The target is a conserved protein from Methanosarcina: MQYLPIPVLASVGISEEKESDKYRVIFRDRSTWSTTRRAGMEFAASKIILDEENDHIMGAHILGPNAEEVINIFAMAMRLGLRTSDIRKVVFTYPTICSDIRYML

The starting binder is a 79-residue helical miniprotein: NKLKILLRYLANLFFLFGVSPKEFKKLAKKVKNLKDVEELGVEFFEYIKKNYKSKISESAERFLNKAFKKIKKIIKESQ

Backbone model:
């Protein structure tokens, strides 16, 4: 019997797409990404909810390695009113899970 | 305890797709064994399709299918 590692889930902001006309949802299956494999995880995903008009982050849901740390980047971005273009200007330490954030957007 | 582990895994998957822990608890209250876990997964797909305003993305659907397939494999290997 093989042990099933449970990926950590971390979330901030809205969790529903109930008003989808106002929001854009970006879901990424991260299971095959190198960072996921290096962490020994079989499954990882991200769901990012953006305001359709201004590209502000309205919600972020991270499943996988270091989710509880990565979510803090999204929490700061939301509090500071950053857009996806602002986040893409940040040079995150490579290779880390945070350097993957640009690909979750 | 394998049942608890799989239920935690399912709870995380459910939450990722907008099912609150409170709603998950209702759906899971009748789960007593590993076969019930498999049935809960089938109910999960039906619940998501019924309650989403739009279709889930192909990427999300593929991710869910892979996760459910792994759960079924773990259950089968436990028999």
């Amino acid at each position: 019997m093989q042990y099933l590692p449970i990926p950590v889930l971390a979330s901030v902001g809205i969790s529903e797409e109930k008003e989808s006309d106002k929001y854009r949802v970006i879901f990424r299956d991260r299971s095959t990404w190198s960072t996921t494999r290096r962490a020994g995880m079989e499954f990882a995903a991200s769901k990012i909810i953006l305001d359709e008009e201004n590209d502000h982050i309205m919600g972020a849901h991270i499943l996988g390695p270091n989710a509880e740390e990565v979510i803090n980047i999204f929490a700061m971005a939301m509090r500071l009113g950053l857009r996806t273009s602002d986040i893409r200007k940040v040079v995150f330490t490579y290779p880390t899970i945070c350097s993957d954030i640009r690909y979750m957007l | 305890n394998k049942l608890k582990i799989l239920l935690r895994y399912l709870a995380n998957l459910f939450f990722l797709f907008g099912v609150s822990p409170k709603e998950f608890k209702k759906l899971a209250k009748k789960v007593k064994n590993l076969k019930d876990v498999e049935e809960l997964g089938v109910e999960f797909f039906e619940y998501i399709k019924k309650n989403y305003k739009s279709k889930i993305s192909e990427s999300a659907e593929r991710f869910l299918n892979k996760a459910f397939k792994k759960i079924k494999k773990i259950i089968k290997e436990s028999q």

The site is a patch of target strands and loops, with nonpolar Leu4, Ile6, Pro7, Leu9, Phe27 and Phe43 alongside acidic Asp29 and Glu42. The binder meets it with helices 1 and 4. All structures and binding effects here are computed rather than measured, and could be mistaken.

Is a variant with aspartate in place of the binder's Tyr52 a stronger binder than the starting design? No, it is predicted to be equivalent, and we keep tyrosine. This helix 3 residue only grazes the target's Glu17 and Lys47, and aspartate makes no lasting contact, so little seems at stake.

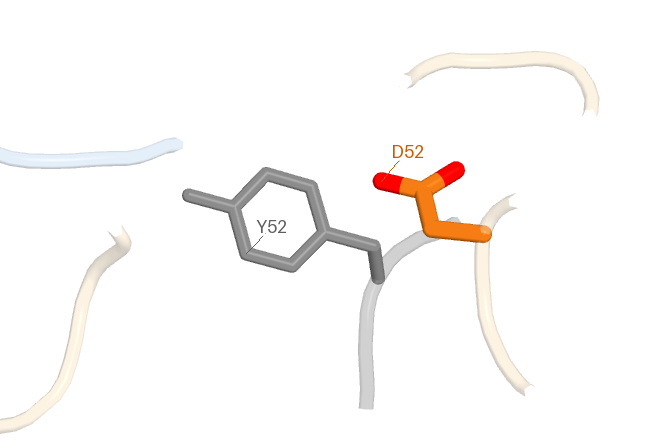
Aspartate in place of Tyr52, with no target residue near enough to draw; close-ups show old side chains gray, new ones orange and target residues blue. Throughout, dashed lines are the polar contacts of just the one model drawn; a bond that most other predictions lack is treated as absent in the text.

With lysine in place of Ala60 and histidine in place of Phe63, is binding tightened or loosened? Greatly loosened, by the look of the prediction. From helix 4, Ala60 rests on the target's Phe27, while Phe63 lies against its Phe27, Asp29, Phe43, Ala44, Ala45 and Leu63. The variant cannot be placed reliably, perhaps because this largely greasy patch rejects polar side chains.

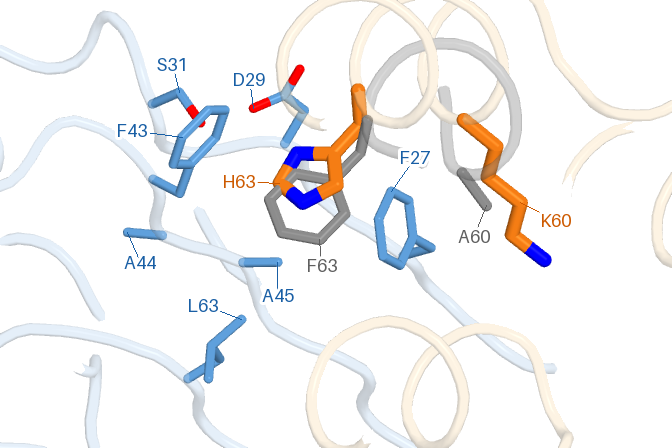
Lysine at 60 and histidine at 63, with target Phe27, Phe43 and Leu63.

Were the binder to carry leucine in place of Lys2, how would it fare? Likely better, the prediction says, so this becomes the best design so far. Lysine in helix 1 brushes the target's Met1 and leucine holds no contact, leaving the gain unexplained.

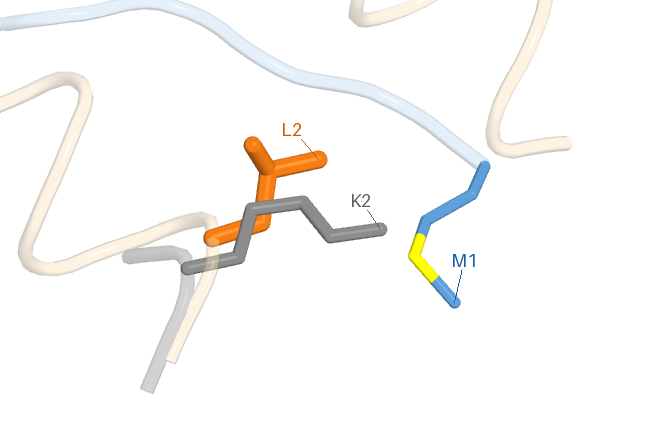
Leucine in place of Lys2, with target Met1.

Do tyrosine in place of Leu16 and aspartate in place of Lys66 make a stronger binder than the best design so far? No, a far weaker one is predicted, with no dependable placement. Leu16 in helix 1 nestles against the target's Leu9 and Phe27, and Lys66 in helix 4 forms a salt bridge with its Asp29. Tyrosine may be too bulky, and aspartate would face a like charge.

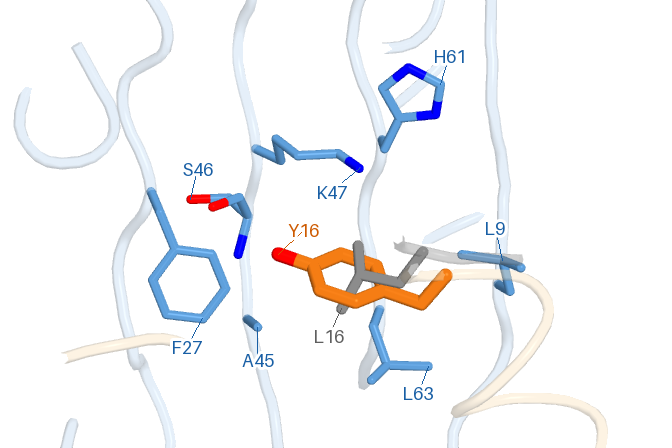
Tyrosine in place of Leu16, with target Leu9, Phe27 and Lys47.

With phenylalanine in place of Lys66 alone, does binding tighten or loosen? It loosens in the model. The ring reaches the target's Pro7, but the bridge to Asp29 goes, as does the hydrogen bond from the binder's Asn12 to Pro7's backbone. The new packing apparently cannot repay those losses.

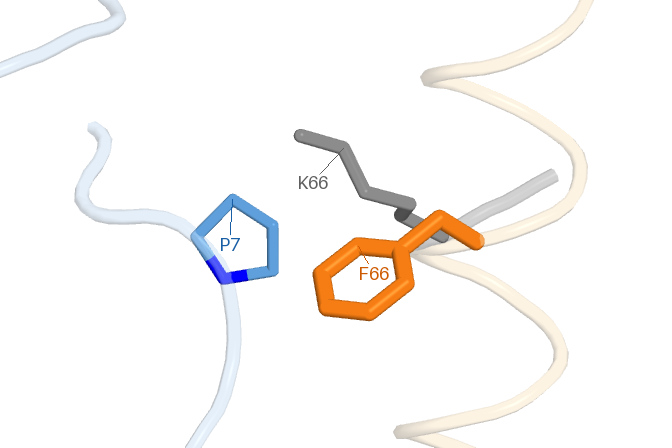
Phenylalanine in place of Lys66, with target Pro7.

How would the binder fare with phenylalanine in place of Ala60 and methionine in place of Lys70? It is expected to do worse. Position 60 still meets the target's Phe27, but the binder's Leu16 no longer does, suggesting crowding. Methionine, in helix 4, lies against the target's Leu4 and Phe43 but forfeits lysine's salt bridge with Glu42.

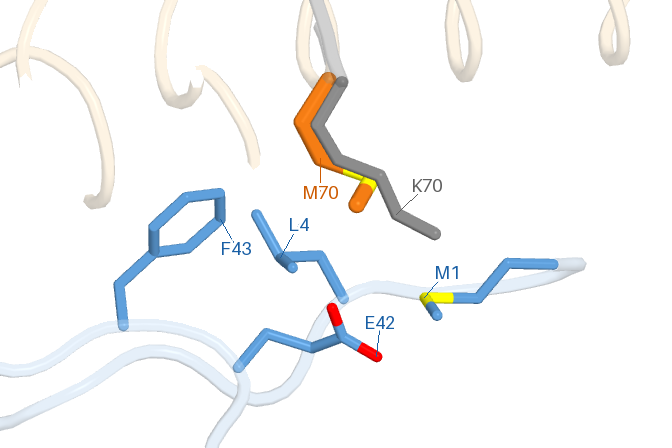
Methionine in place of Lys70, with target Leu4, Glu42 and Phe43.

Is binding stronger with methionine in place of Lys55 and leucine in place of Ala67? No, it is predicted to be weaker. Position 55 in helix 3 shifts from the target's Glu19 to Glu16. Leucine in helix 4 presses on the target's Phe43, which alanine only skimmed, while the binder's Tyr9 loses that ring. Added bulk may be displacing a useful neighbour.

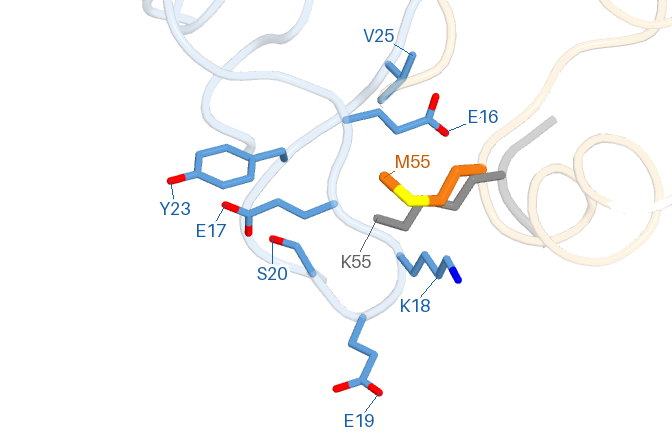
Methionine in place of Lys55, with target Glu16 and Glu19.

With glutamate in place of both Arg8 and Lys70, is the grip tighter or looser? Looser, as modelled. Position 8 in helix 1 stays against the target's Ile6, but position 70 now brings a negative charge up to Glu42. Trading attraction for repulsion is the likelier cause.

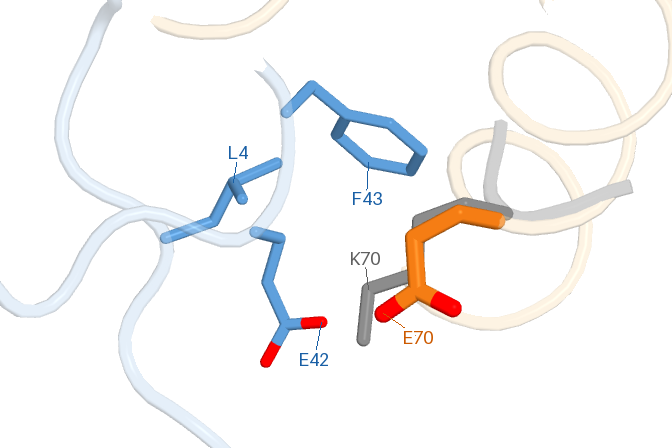
Glutamate in place of Lys70, with target Glu42 and Phe43.

Were the binder to carry valine in place of Asn12 and leucine in place of Phe63, how would it do? Far worse, by prediction. Valine in helix 1 cannot make asparagine's hydrogen bond to the target's Pro7 backbone, and hardly reaches its neighbours. Leucine keeps the target's Phe27, Asp29 and Phe43 but misses its Ala44, Ala45 and Leu63. Either loss could be costly.

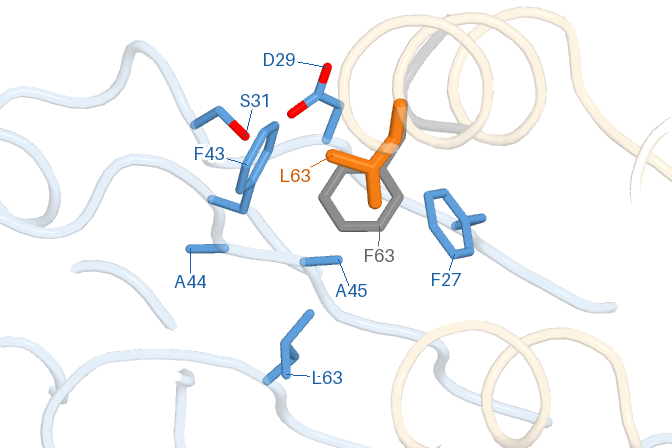
Leucine in place of Phe63, with target Phe27, Phe43, Ala44 and Ala45.

Do glutamate in place of Ser59 and arginine in place of Lys66 give a stronger binder? Yes, stronger by prediction, and both are carried forward. Glutamate in helix 4 retains serine's hydrogen bond to the target's Asp29 backbone and adds packing, including against positively charged Arg28. Arginine's broad tip preserves the Asp29 bridge and hydrogen-bonds to the target's Ser31, and the side chain also meets Phe43. Both plausibly help.

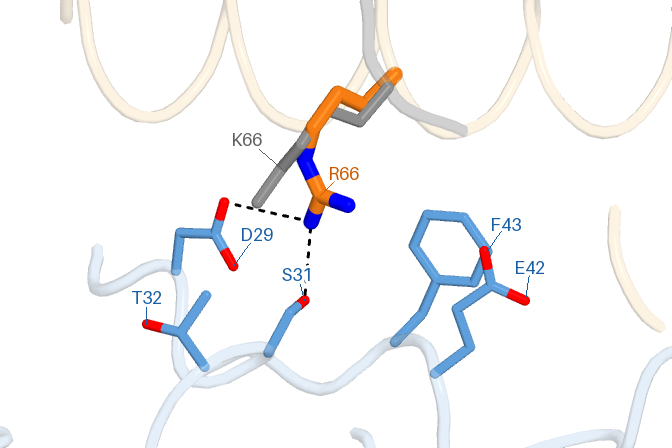
Arginine in place of Lys66, with target Asp29, Ser31 and Phe43.

With phenylalanine in place of Tyr9 and serine in place of Lys29, is binding tightened or loosened? Tightened, judging by the model, and both stay. Without its hydroxyl, the helix 1 ring keeps the target's Leu4, Pro7 and Phe43 and adds Ile6, a fitting nonpolar setting. Binder position 29 in helix 2 has no lasting contact either way, so its share is unclear.

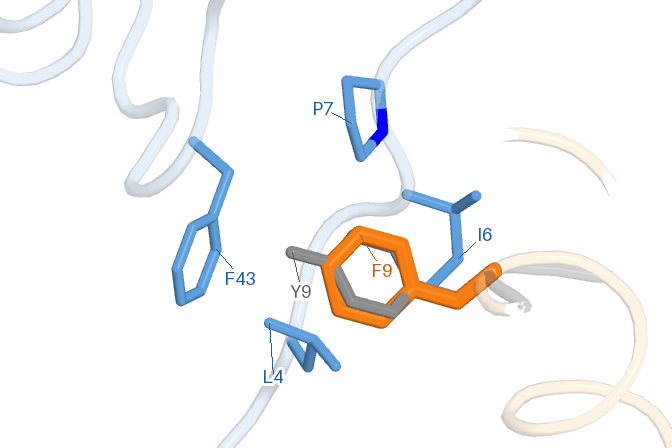
Phenylalanine in place of Tyr9, with target Leu4, Ile6, Pro7 and Phe43.

How would leucine in place of Phe9 and histidine in place of Phe17 fare against the best design so far? Likely worse, the model suggests. Leucine holds the target's Pro7 and Phe43 but seems too small to reach Leu4 and Ile6. Histidine in helix 1 still meets the target's Phe27, though with a more polar ring.

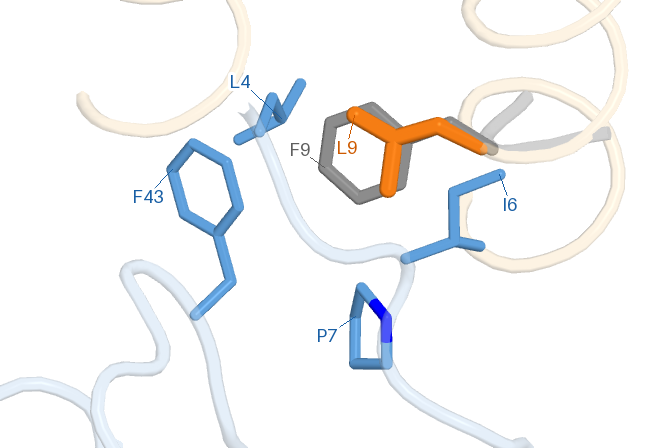
Leucine in place of Phe9, with target Leu4, Ile6, Pro7 and Phe43.

Is a variant with glutamate in place of Ser57 and isoleucine in place of Arg66 stronger? No, it is computed to be weaker. Loop position 57 merely skirts the target either way. Isoleucine keeps the target's Phe43 but gives up the bonds to Asp29 and Ser31, probably the greater harm.

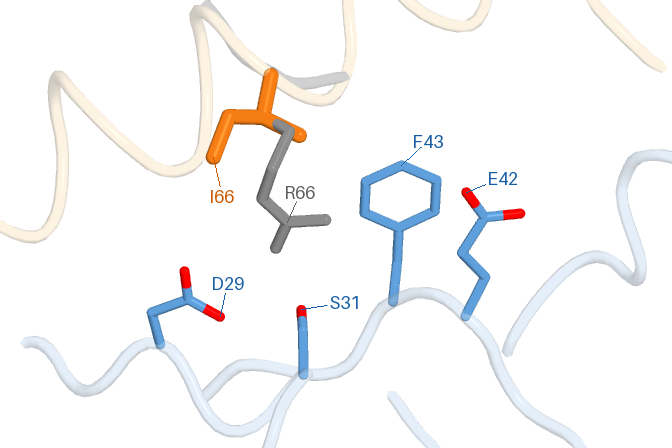
Isoleucine in place of Arg66, with target Asp29, Ser31 and Phe43.

With lysine in place of Pro21 and arginine in place of Lys70, does binding tighten or loosen? It is predicted to tighten, and we keep both. Position 21 in helix 2 has no settled target contact, and arginine repeats lysine's Glu42 bridge and Phe43 packing. The binder's Leu16 picks up the target's Leu9 while other contacts lapse, so no clear explanation emerges.

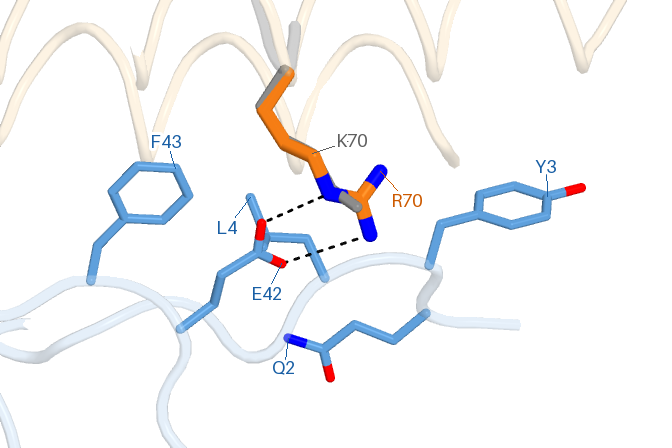
Arginine in place of Lys70, with target Glu42 and Phe43.

Were the binder to carry lysine in place of Glu59 and histidine in place of Ala67, how would it fare? Much worse, in the model. Lysine loses the hydrogen bond to the target's Asp29 backbone and sets a positive charge beside Arg28, presumably repelling it. Histidine stays on the target's Phe43, while the binder's Leu16 slips off Phe27.

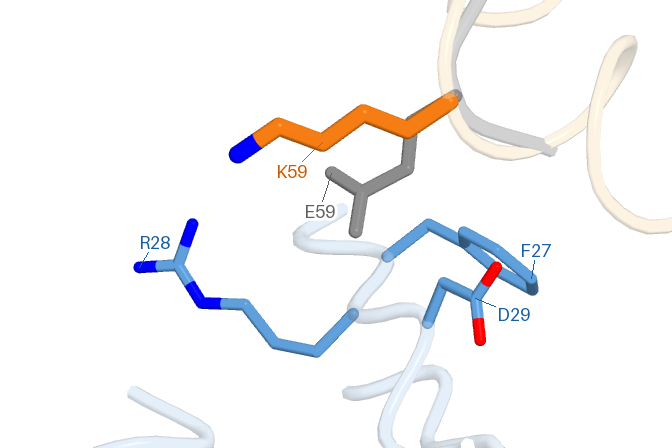
Lysine in place of Glu59, with target Phe27, Arg28 and Asp29.

Do tyrosine in place of Phe15 and arginine in place of Lys55 strengthen binding? No, the prediction is about level, and neither is kept. Either ring in helix 1 lies against the target's Leu9, and either basic side chain only grazes a target glutamate.

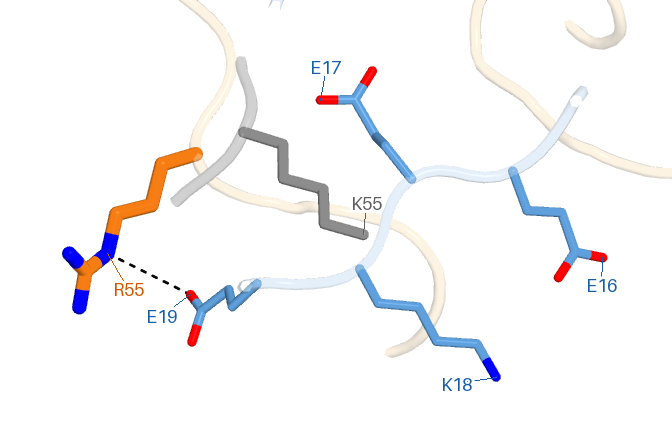
Arginine in place of Lys55, with target Glu16 and Glu19.

The best design overall carries Leu2, Phe9, Lys21, Ser29, Glu59, Arg66 and Arg70, and is predicted to bind far better than the start, with a confidently modelled interface: NLLKILLRFLANLFFLFGVSKKEFKKLASKVKNLKDVEELGVEFFEYIKKNYKSKISEEAERFLNRAFKRIKKIIKESQ

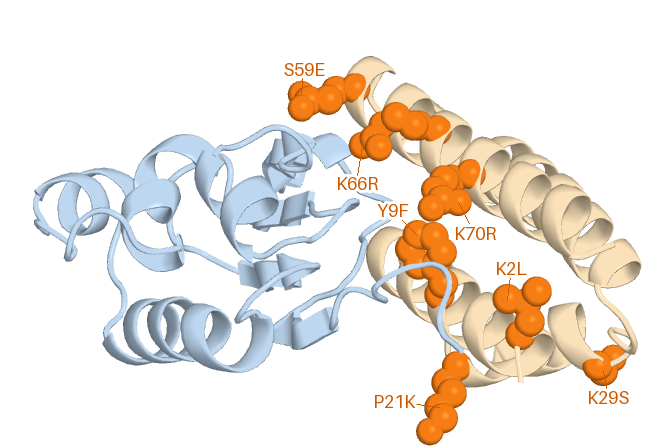
The final complex, target pale blue and binder pale orange, with side chains that differ from the start as orange spheres.

So what does this target want? The predictions favor a nonpolar centre: binder Phe63 spanning the target's Phe27 to Phe43 patch, Phe9 over its Leu4, Ile6 and Pro7, Leu16 and Phe17 against its Phe27, and small alanines at 60 and 67. Around this they favor matched polar partners: binder Asn12 for the Pro7 backbone, Glu59 beside Arg28, Arg66 for Asp29 and Ser31, and Arg70 for Glu42.

They disfavor shrinking the rings at 9 and 63, putting bulk or polarity into the centre, exchanging salt bridges for greasy contacts, and placing like charges together. Since most changes came in pairs, these individual preferences remain inferences.